# Nanobody design against a DUF3601 domain protein

The site on this DUF3601 domain-containing protein, from a Gammaproteobacteria bacterium, mixes a β-strand bearing greasy and polar side chains with an acidic helix. A binder must cover both while compensating the polar groups it takes out of water. All structures and outcomes here reflect a computational view of the interface, and none comes from the bench.

Target sequence: MFNKRRNKPMTNRKLMSEYYKPDGGVAKIYQVVNNLDERDAYYSIVYKDKDGVRIGTEDFPYKSIHYVEDAAENWTLGIKQLLHS

Starting nanobody (VHH): QVQLVESGGGLVQAGDSLRLACAASGITSSIGSMGWFRQAPGKEREYIARIFVVSGNTYYADSVKGRYTISRDNAKNTAYLQMNSLKPEDTANYYCAASYRYGFSISERFYNYWGQGTQVTVSS

In silico complex, binder last:
């Protein structure tokens, strides 16, 4: 239906961290909060290439910010690779 | 290693401008980014801005965007925070931080070095 996307509530998110590759690619870590209740919060990484193009997103329910920052940094070091979507 | 010393804090009136400096000394060649945080009484430490050492790329928190400018003098290994149109809610202890990483984080462990802080008080 045409109106489904416009009626869907937007998820509130707050940028928590950014980890950059030397070439300018970036992993941006967001805290995603539904209904203003931090107990329902989860972390998500949005990955962008050096040209700013979004190349992936990864959700981390029930993981700490430290776990998620490690994942983002591992990606910038080439240790972690994204699956093609 | 690296020592960071903030300066330039003080008491000012609402609408005034103030410039903070963060001088880095020691083995500074490993620093990839420098940034500023602030902590108001009774509040959590808040990220403000960061600058990449080599490229000079900047990023600002929404709370200060348009009012604060971060810059760096590479010859002096010094980062600056120009604060304009100051408001009483900008009253805080301001901390400089540095990381070997390029980026920023609200997590303190992202940063390898911290200054001792400089107080900014904005009276109405």
């Amino acid at each position: 239906m045409f109106n489904k996307r416009r009626n869907k509530p937007m998820t509130n998110r707050k940028l928590m961290s950014e980890y950059y590759k030397p070439d300018g690619g970036v992993a941006k870590i967001y805290q995603v909060v539904n209904n203003l209740d931090e107990r329902d919060a989860y972390y998500s990484i949005v990955y962008k290439d050096k040209d700013g193009v979004r190349i992936g997103t990864e959700d981390f329910p029930y993981k700490s910010i430290h776990y998620v920052e490690d994942a983002a940094e591992n990606w910038t070091l080439g240790i972690k690779q994204l699956l093609h979507s | 290693q690296v020592q960071l010393v903030e300066s330039g804090g003080g008491l000012v009136q609402a609408g005034d401008s103030l410039r903070l400096a963060c001088a880095a000394s020691g083995i500074t060649s490993s620093i990839g980014s420098m940034g500023w945080f602030r902590q108001a009484p009774g509040k959590e430490r808040e990220y403000i801005a960061r600058i990449f050492v080599v490229s000079g790329n900047t990023y600002y928190a929404d709370s200060v965007k348009g009012r604060y400018t971060i810059s760096r003098d590479n010859a002096k290994n010094t980062a600056y925070l120009q604060m304009n149109s100051l408001k009483p809610e900008d009253t805080a202890n301001y901390y400089c931080a540095a990381s070997y990483r390029y980026g920023f984080s609200i997590s303190e462990r992202f940063y390898n070095y911290w200054g001792q802080g400089t107080q900014v008080t904005v009276s109405s």

Numbering is sequential along each chain, not by an antibody scheme. Initially, the binder's CDR3 pairs backbone to backbone with target strand residues M16, E18 and Y20, and its R101 and R109 form salt bridges with helix residues E73 and D70. All replacements are in the binder, and the starting design is the first lead.

1. The predicted effect of Y102R/F104W on binding, judged against the current lead, is an improvement. In CDR3, R102 keeps the backbone bond to target Y20 but rests against P22 instead. W104 covers target L15 through E18 as phenylalanine did and adds hydrogen bonds to S17 and E18, plausibly helped by its indole NH. Both are carried forward, with their separate contributions unknown.

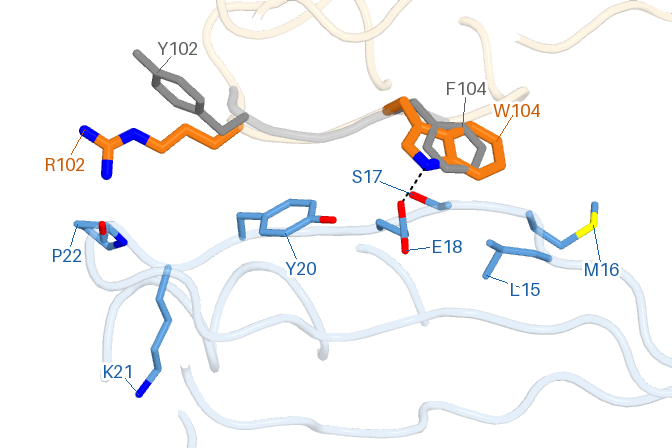
Y102R/F104W beside target L15 to E18 and Y20 to P22, with old side chains gray, new ones orange and target residues blue. Each close-up shows one of several predicted models, with close polar atoms joined by dashes; the text goes by what most predictions agree on, which may be fewer bonds.

2. After R102Y/F110Y, the binder is predicted to hold the target more loosely than the current lead does. Y102 retains the backbone bond to target Y20 but loses P22, while CDR3's Y110 meets target Y19 as phenylalanine did. The lost contact or the added hydroxyl could be responsible.

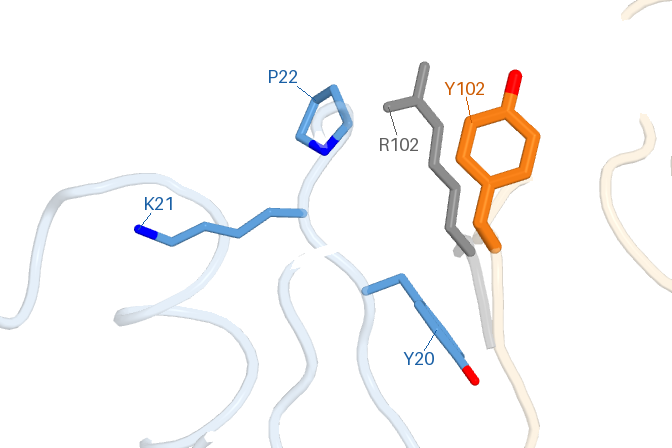
R102Y beside target Y20, K21 and P22.

3. The R101L/F110Y mutant may well bind far less tightly than the current lead, by prediction. L101 still touches target Y19 and E73, but leucine cannot form the salt bridge to E73. Y110 stays against Y19. An acid left without its partner is the likelier cause, although R101L is not tested alone.

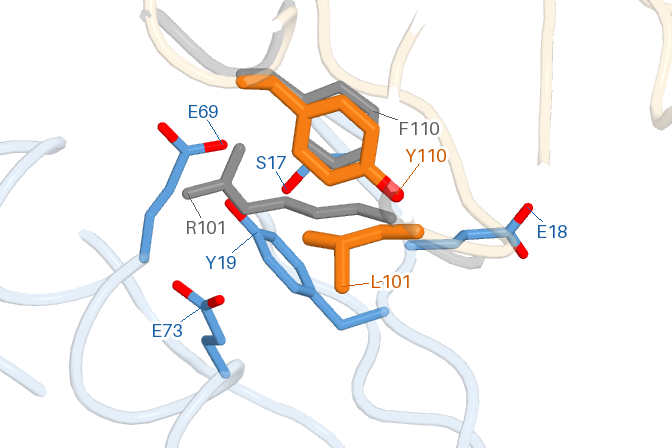
R101L/F110Y near target Y19, E69 and E73.

4. The modelled effect of Y100D/W104F is a large reduction in binding, and the mutant cannot be placed reliably. CDR3's Y100 only grazed target E73, but aspartate there might be repelled by that acid. Phenylalanine also lacks the hydrogen-bond donor of W104.

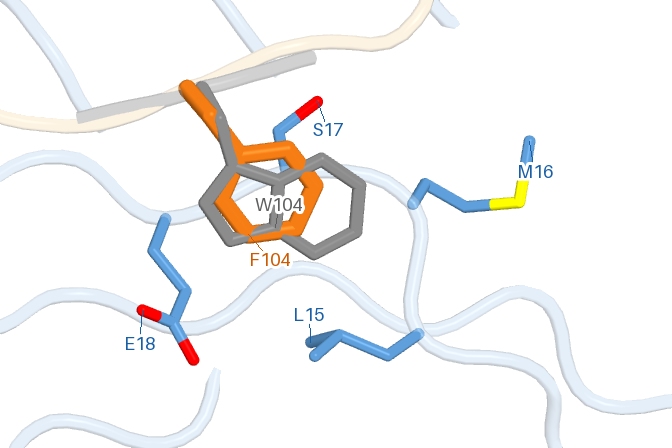
W104F beside target L15 to E18.

5. With Y59K/S107Y, the binder is expected to grip more tightly than the current lead. In CDR3, S107 hydrogen-bonded to target E69, whereas Y107 lies against M16, I65 and E69, so the ring may usefully span strand and helix. CDR2 position 59 stays peripheral, brushing target K14 before and L15 and E18 after. The pair joins the lead.

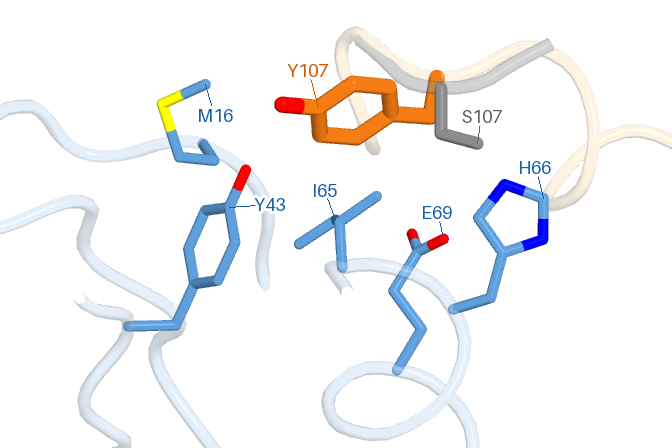
S107Y among target M16, Y43, I65 and E69.

6. W104F/Y107T is computed to bind less tightly than the current lead. F104 keeps its strand coverage and backbone bond but loses the other hydrogen bond to target E18. T107 bonds to E69 but no longer reaches M16, and binder R102 loses its backbone bond to Y20. New contacts, including a salt bridge from binder R50 to E18, apparently do not compensate.

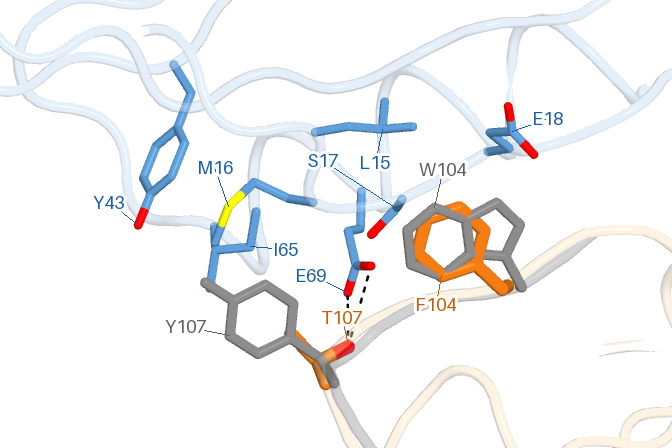
W104F/Y107T with target L15 to E18, I65 and E69.

7. The predicted effect of R102Y/Y107I on binding is neutral, and the lead stays. Y102 keeps only the backbone bond to target Y20. I107 touches I65 and E69 but misses M16, while binder K59 gains contact with E18 and R109 bonds to H66. Neither R102 nor a ring at 107 appears indispensable.

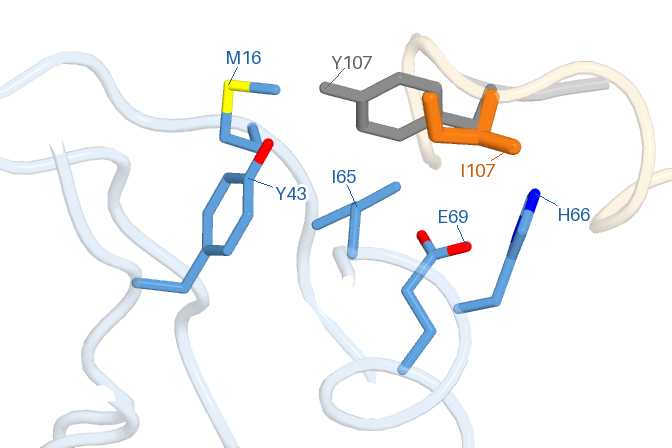
Y107I among target M16, Y43, I65 and E69.

8. After W104Y/Y107R, the modelled hold is far looser than the current lead's. Y104 bonds to the backbone of target L15 and M16 but covers less of the strand. R107 leaves M16 and I65 for salt bridges with D70 and E73, and binder R102 loses its backbone bond to Y20. Extra charge pairs seem a poor exchange for a well-seated strand.

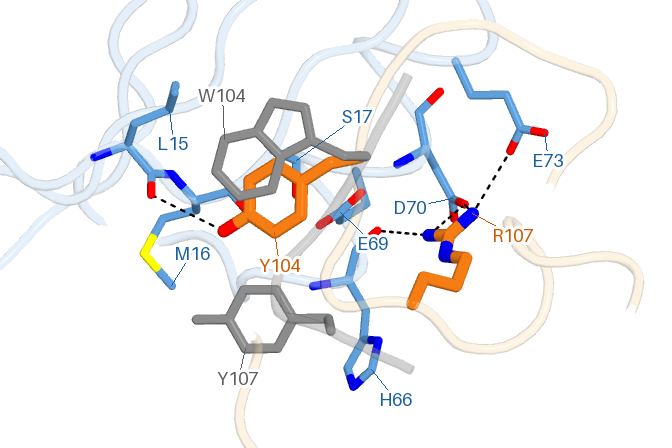
W104Y/Y107R with target L15 to S17, E69, D70 and E73.

9. F52T/Y100V is expected to bind far less tightly than the current lead, with no dependable binding geometry. Threonine removes the CDR2 ring that rested on target Y20. Y100 had little target contact, so any cost of valine may lie in the shape of CDR3.

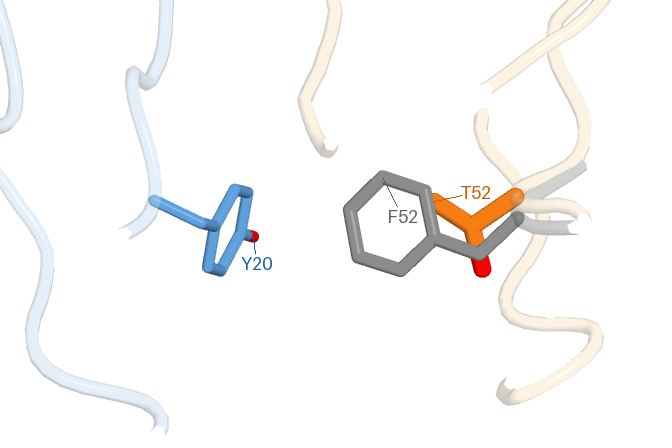
F52T beside target Y20.

10. The computed effect of R101L/S105A is a large reduction in binding, and the mutant's position is uncertain. Leucine again lacks the charge to pair with target E73. In CDR3, S105 touched S17 and hydrogen-bonded to E69, a bond alanine's side chain cannot make.

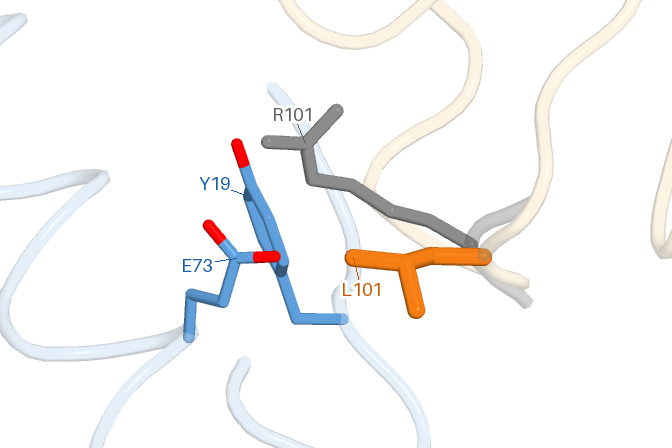
R101L near target Y19 and E73, with the mutant laid onto the earlier design's pose.

11. With R109S/F110I, the predicted hold is much looser than the current lead's, and no trustworthy complex emerges. R109 lay against target H66 and paired with D70, while F110 met Y19. Short, neutral serine and nonaromatic isoleucine probably cannot reproduce these contacts, though either could dominate the loss.

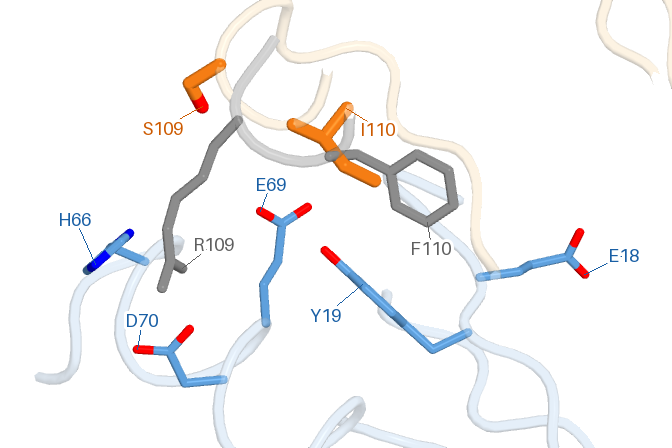
R109S/F110I near target Y19, H66 and D70.

12. W104R/R109L may well bind far less tightly than the current lead, as the prediction finds no settled placement. Arginine lacks the broad ring that covered target L15 through E18, and leucine cannot maintain the salt bridge to D70. Strand and helix contacts are both put at risk.

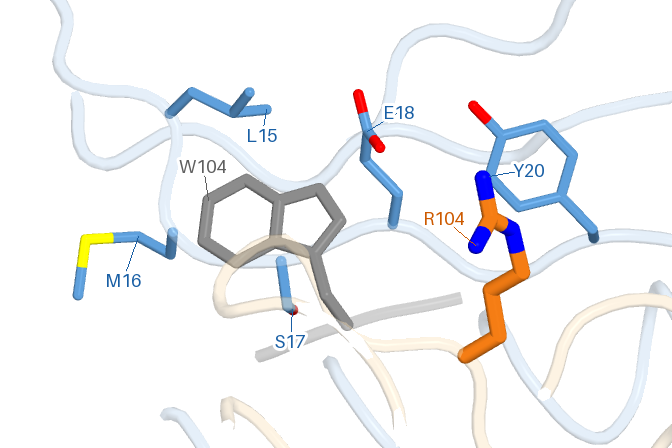
W104R beside target L15 to E18 and Y20.

13. The expected effect of F52L/I106H is a large reduction in binding, again without a reliable complex. Leucine replaces the ring against target Y20. CDR3's I106 both touched M16 and paired with its backbone, and polar histidine may suit that greasy neighbor poorly.

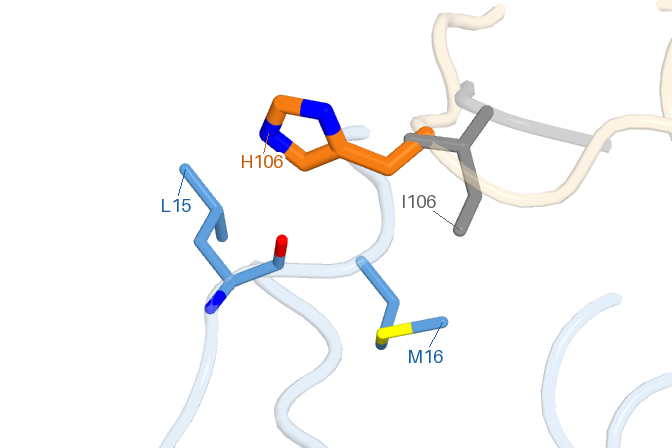
I106H beside target L15 and M16.

14. After G32H/V54D, the binder is predicted to hold on more tightly than the current lead does. Neither position, in CDR1 and CDR2 respectively, touches the target steadily before or after, and binder S105 loses its hydrogen bond to E69. The contacts do not explain this result. Both replacements are carried forward.

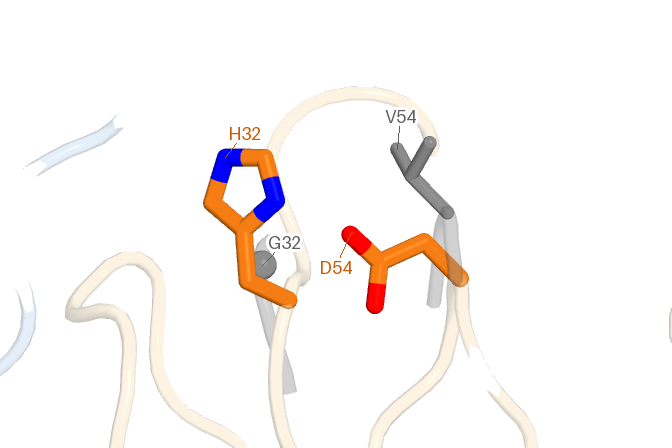
G32H/V54D, with no target residue close enough to be drawn.

15. R102Y/F110G is modelled as binding far less tightly than the current lead. Y102 keeps its contacts with target Y20 but loses P22, and G110 hardly reaches Y19. Binder S105 and R109 gain helix contacts nonetheless. Since R102Y is tolerated in mutant 7, suspicion falls mainly on the missing ring at 110.

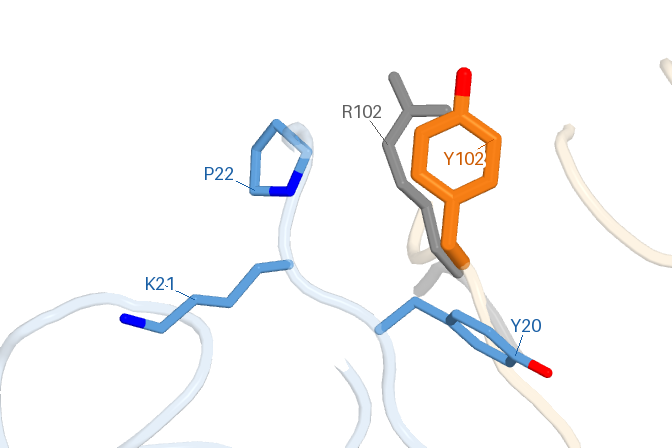
R102Y beside target Y20, K21 and P22.

16. The predicted effect of R101Q/G103V is a large reduction in binding, leaving the geometry unresolved. Glutamine is polar but cannot form the salt bridge to target E73. CDR3's G103 only skimmed E18 and Y20, and valine may crowd this stretch or distort its backbone.

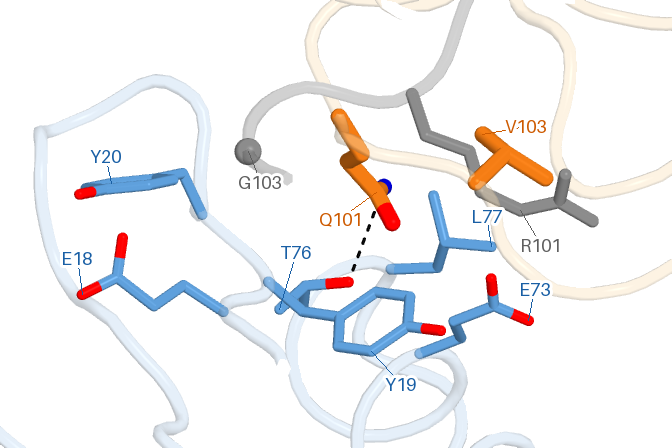
R101Q/G103V near target E18 to Y20 and E73.

17. With W104R/I106L, the expected hold is far looser than the current lead's, and the mutant has no convincing placement. Arginine again displaces the ring over target L15 through E18. Leucine is a milder change beside M16, which points toward W104R without isolating it.

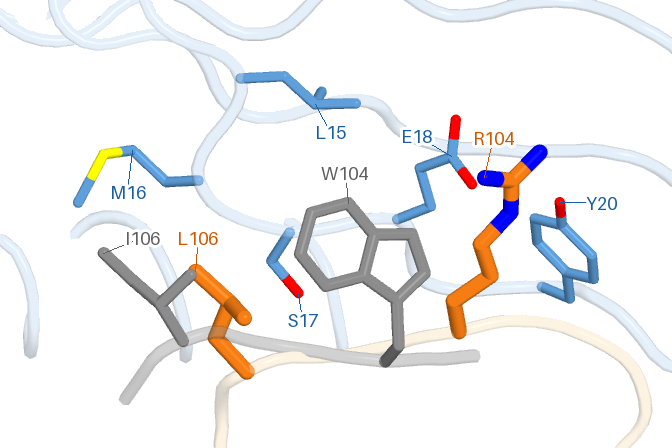
W104R/I106L beside target L15 to E18 and Y20.

The best design is mutant 14, which carries G32H/V54D/Y59K/Y102R/F104W/S107Y. Its interface is modelled with confidence, and it is predicted to bind far better than the start.

Final sequence: QVQLVESGGGLVQAGDSLRLACAASGITSSIHSMGWFRQAPGKEREYIARIFVDSGNTKYADSVKGRYTISRDNAKNTAYLQMNSLKPEDTANYYCAASYRRGWSIYERFYNYWGQGTQVTVSS

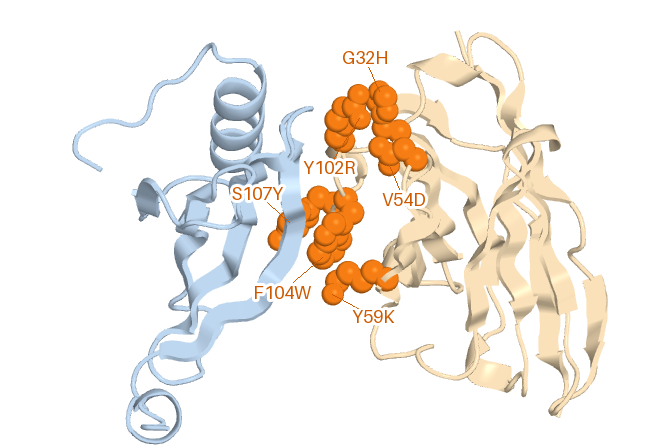
The final complex, with the target pale blue, the binder pale orange and side chains that differ from the start as orange spheres.

The predictions favor a CDR3 that pairs with the target strand through the backbones of binder residues 102, 104 and 106. Along that strand they favor tryptophan at 104 over target L15 through E18, a greasy side chain at 106 beside M16, and phenylalanines at 52 and 110 against Y20 and Y19. On the helix, they favor arginines at 101 and 109 for target E73 and D70, and an uncharged, bulky residue at 107 against I65 and E69. Position 102 appears more flexible, with arginine retained.

Because replacements come in pairs, these preferences are inferences. The predictions argue against neutralizing R101 or R109, stripping the rings from 52 or 110, and putting arginine at 104 or 107 merely because acids lie nearby. Y100 and G103 are also safer left alone, despite their faint contacts.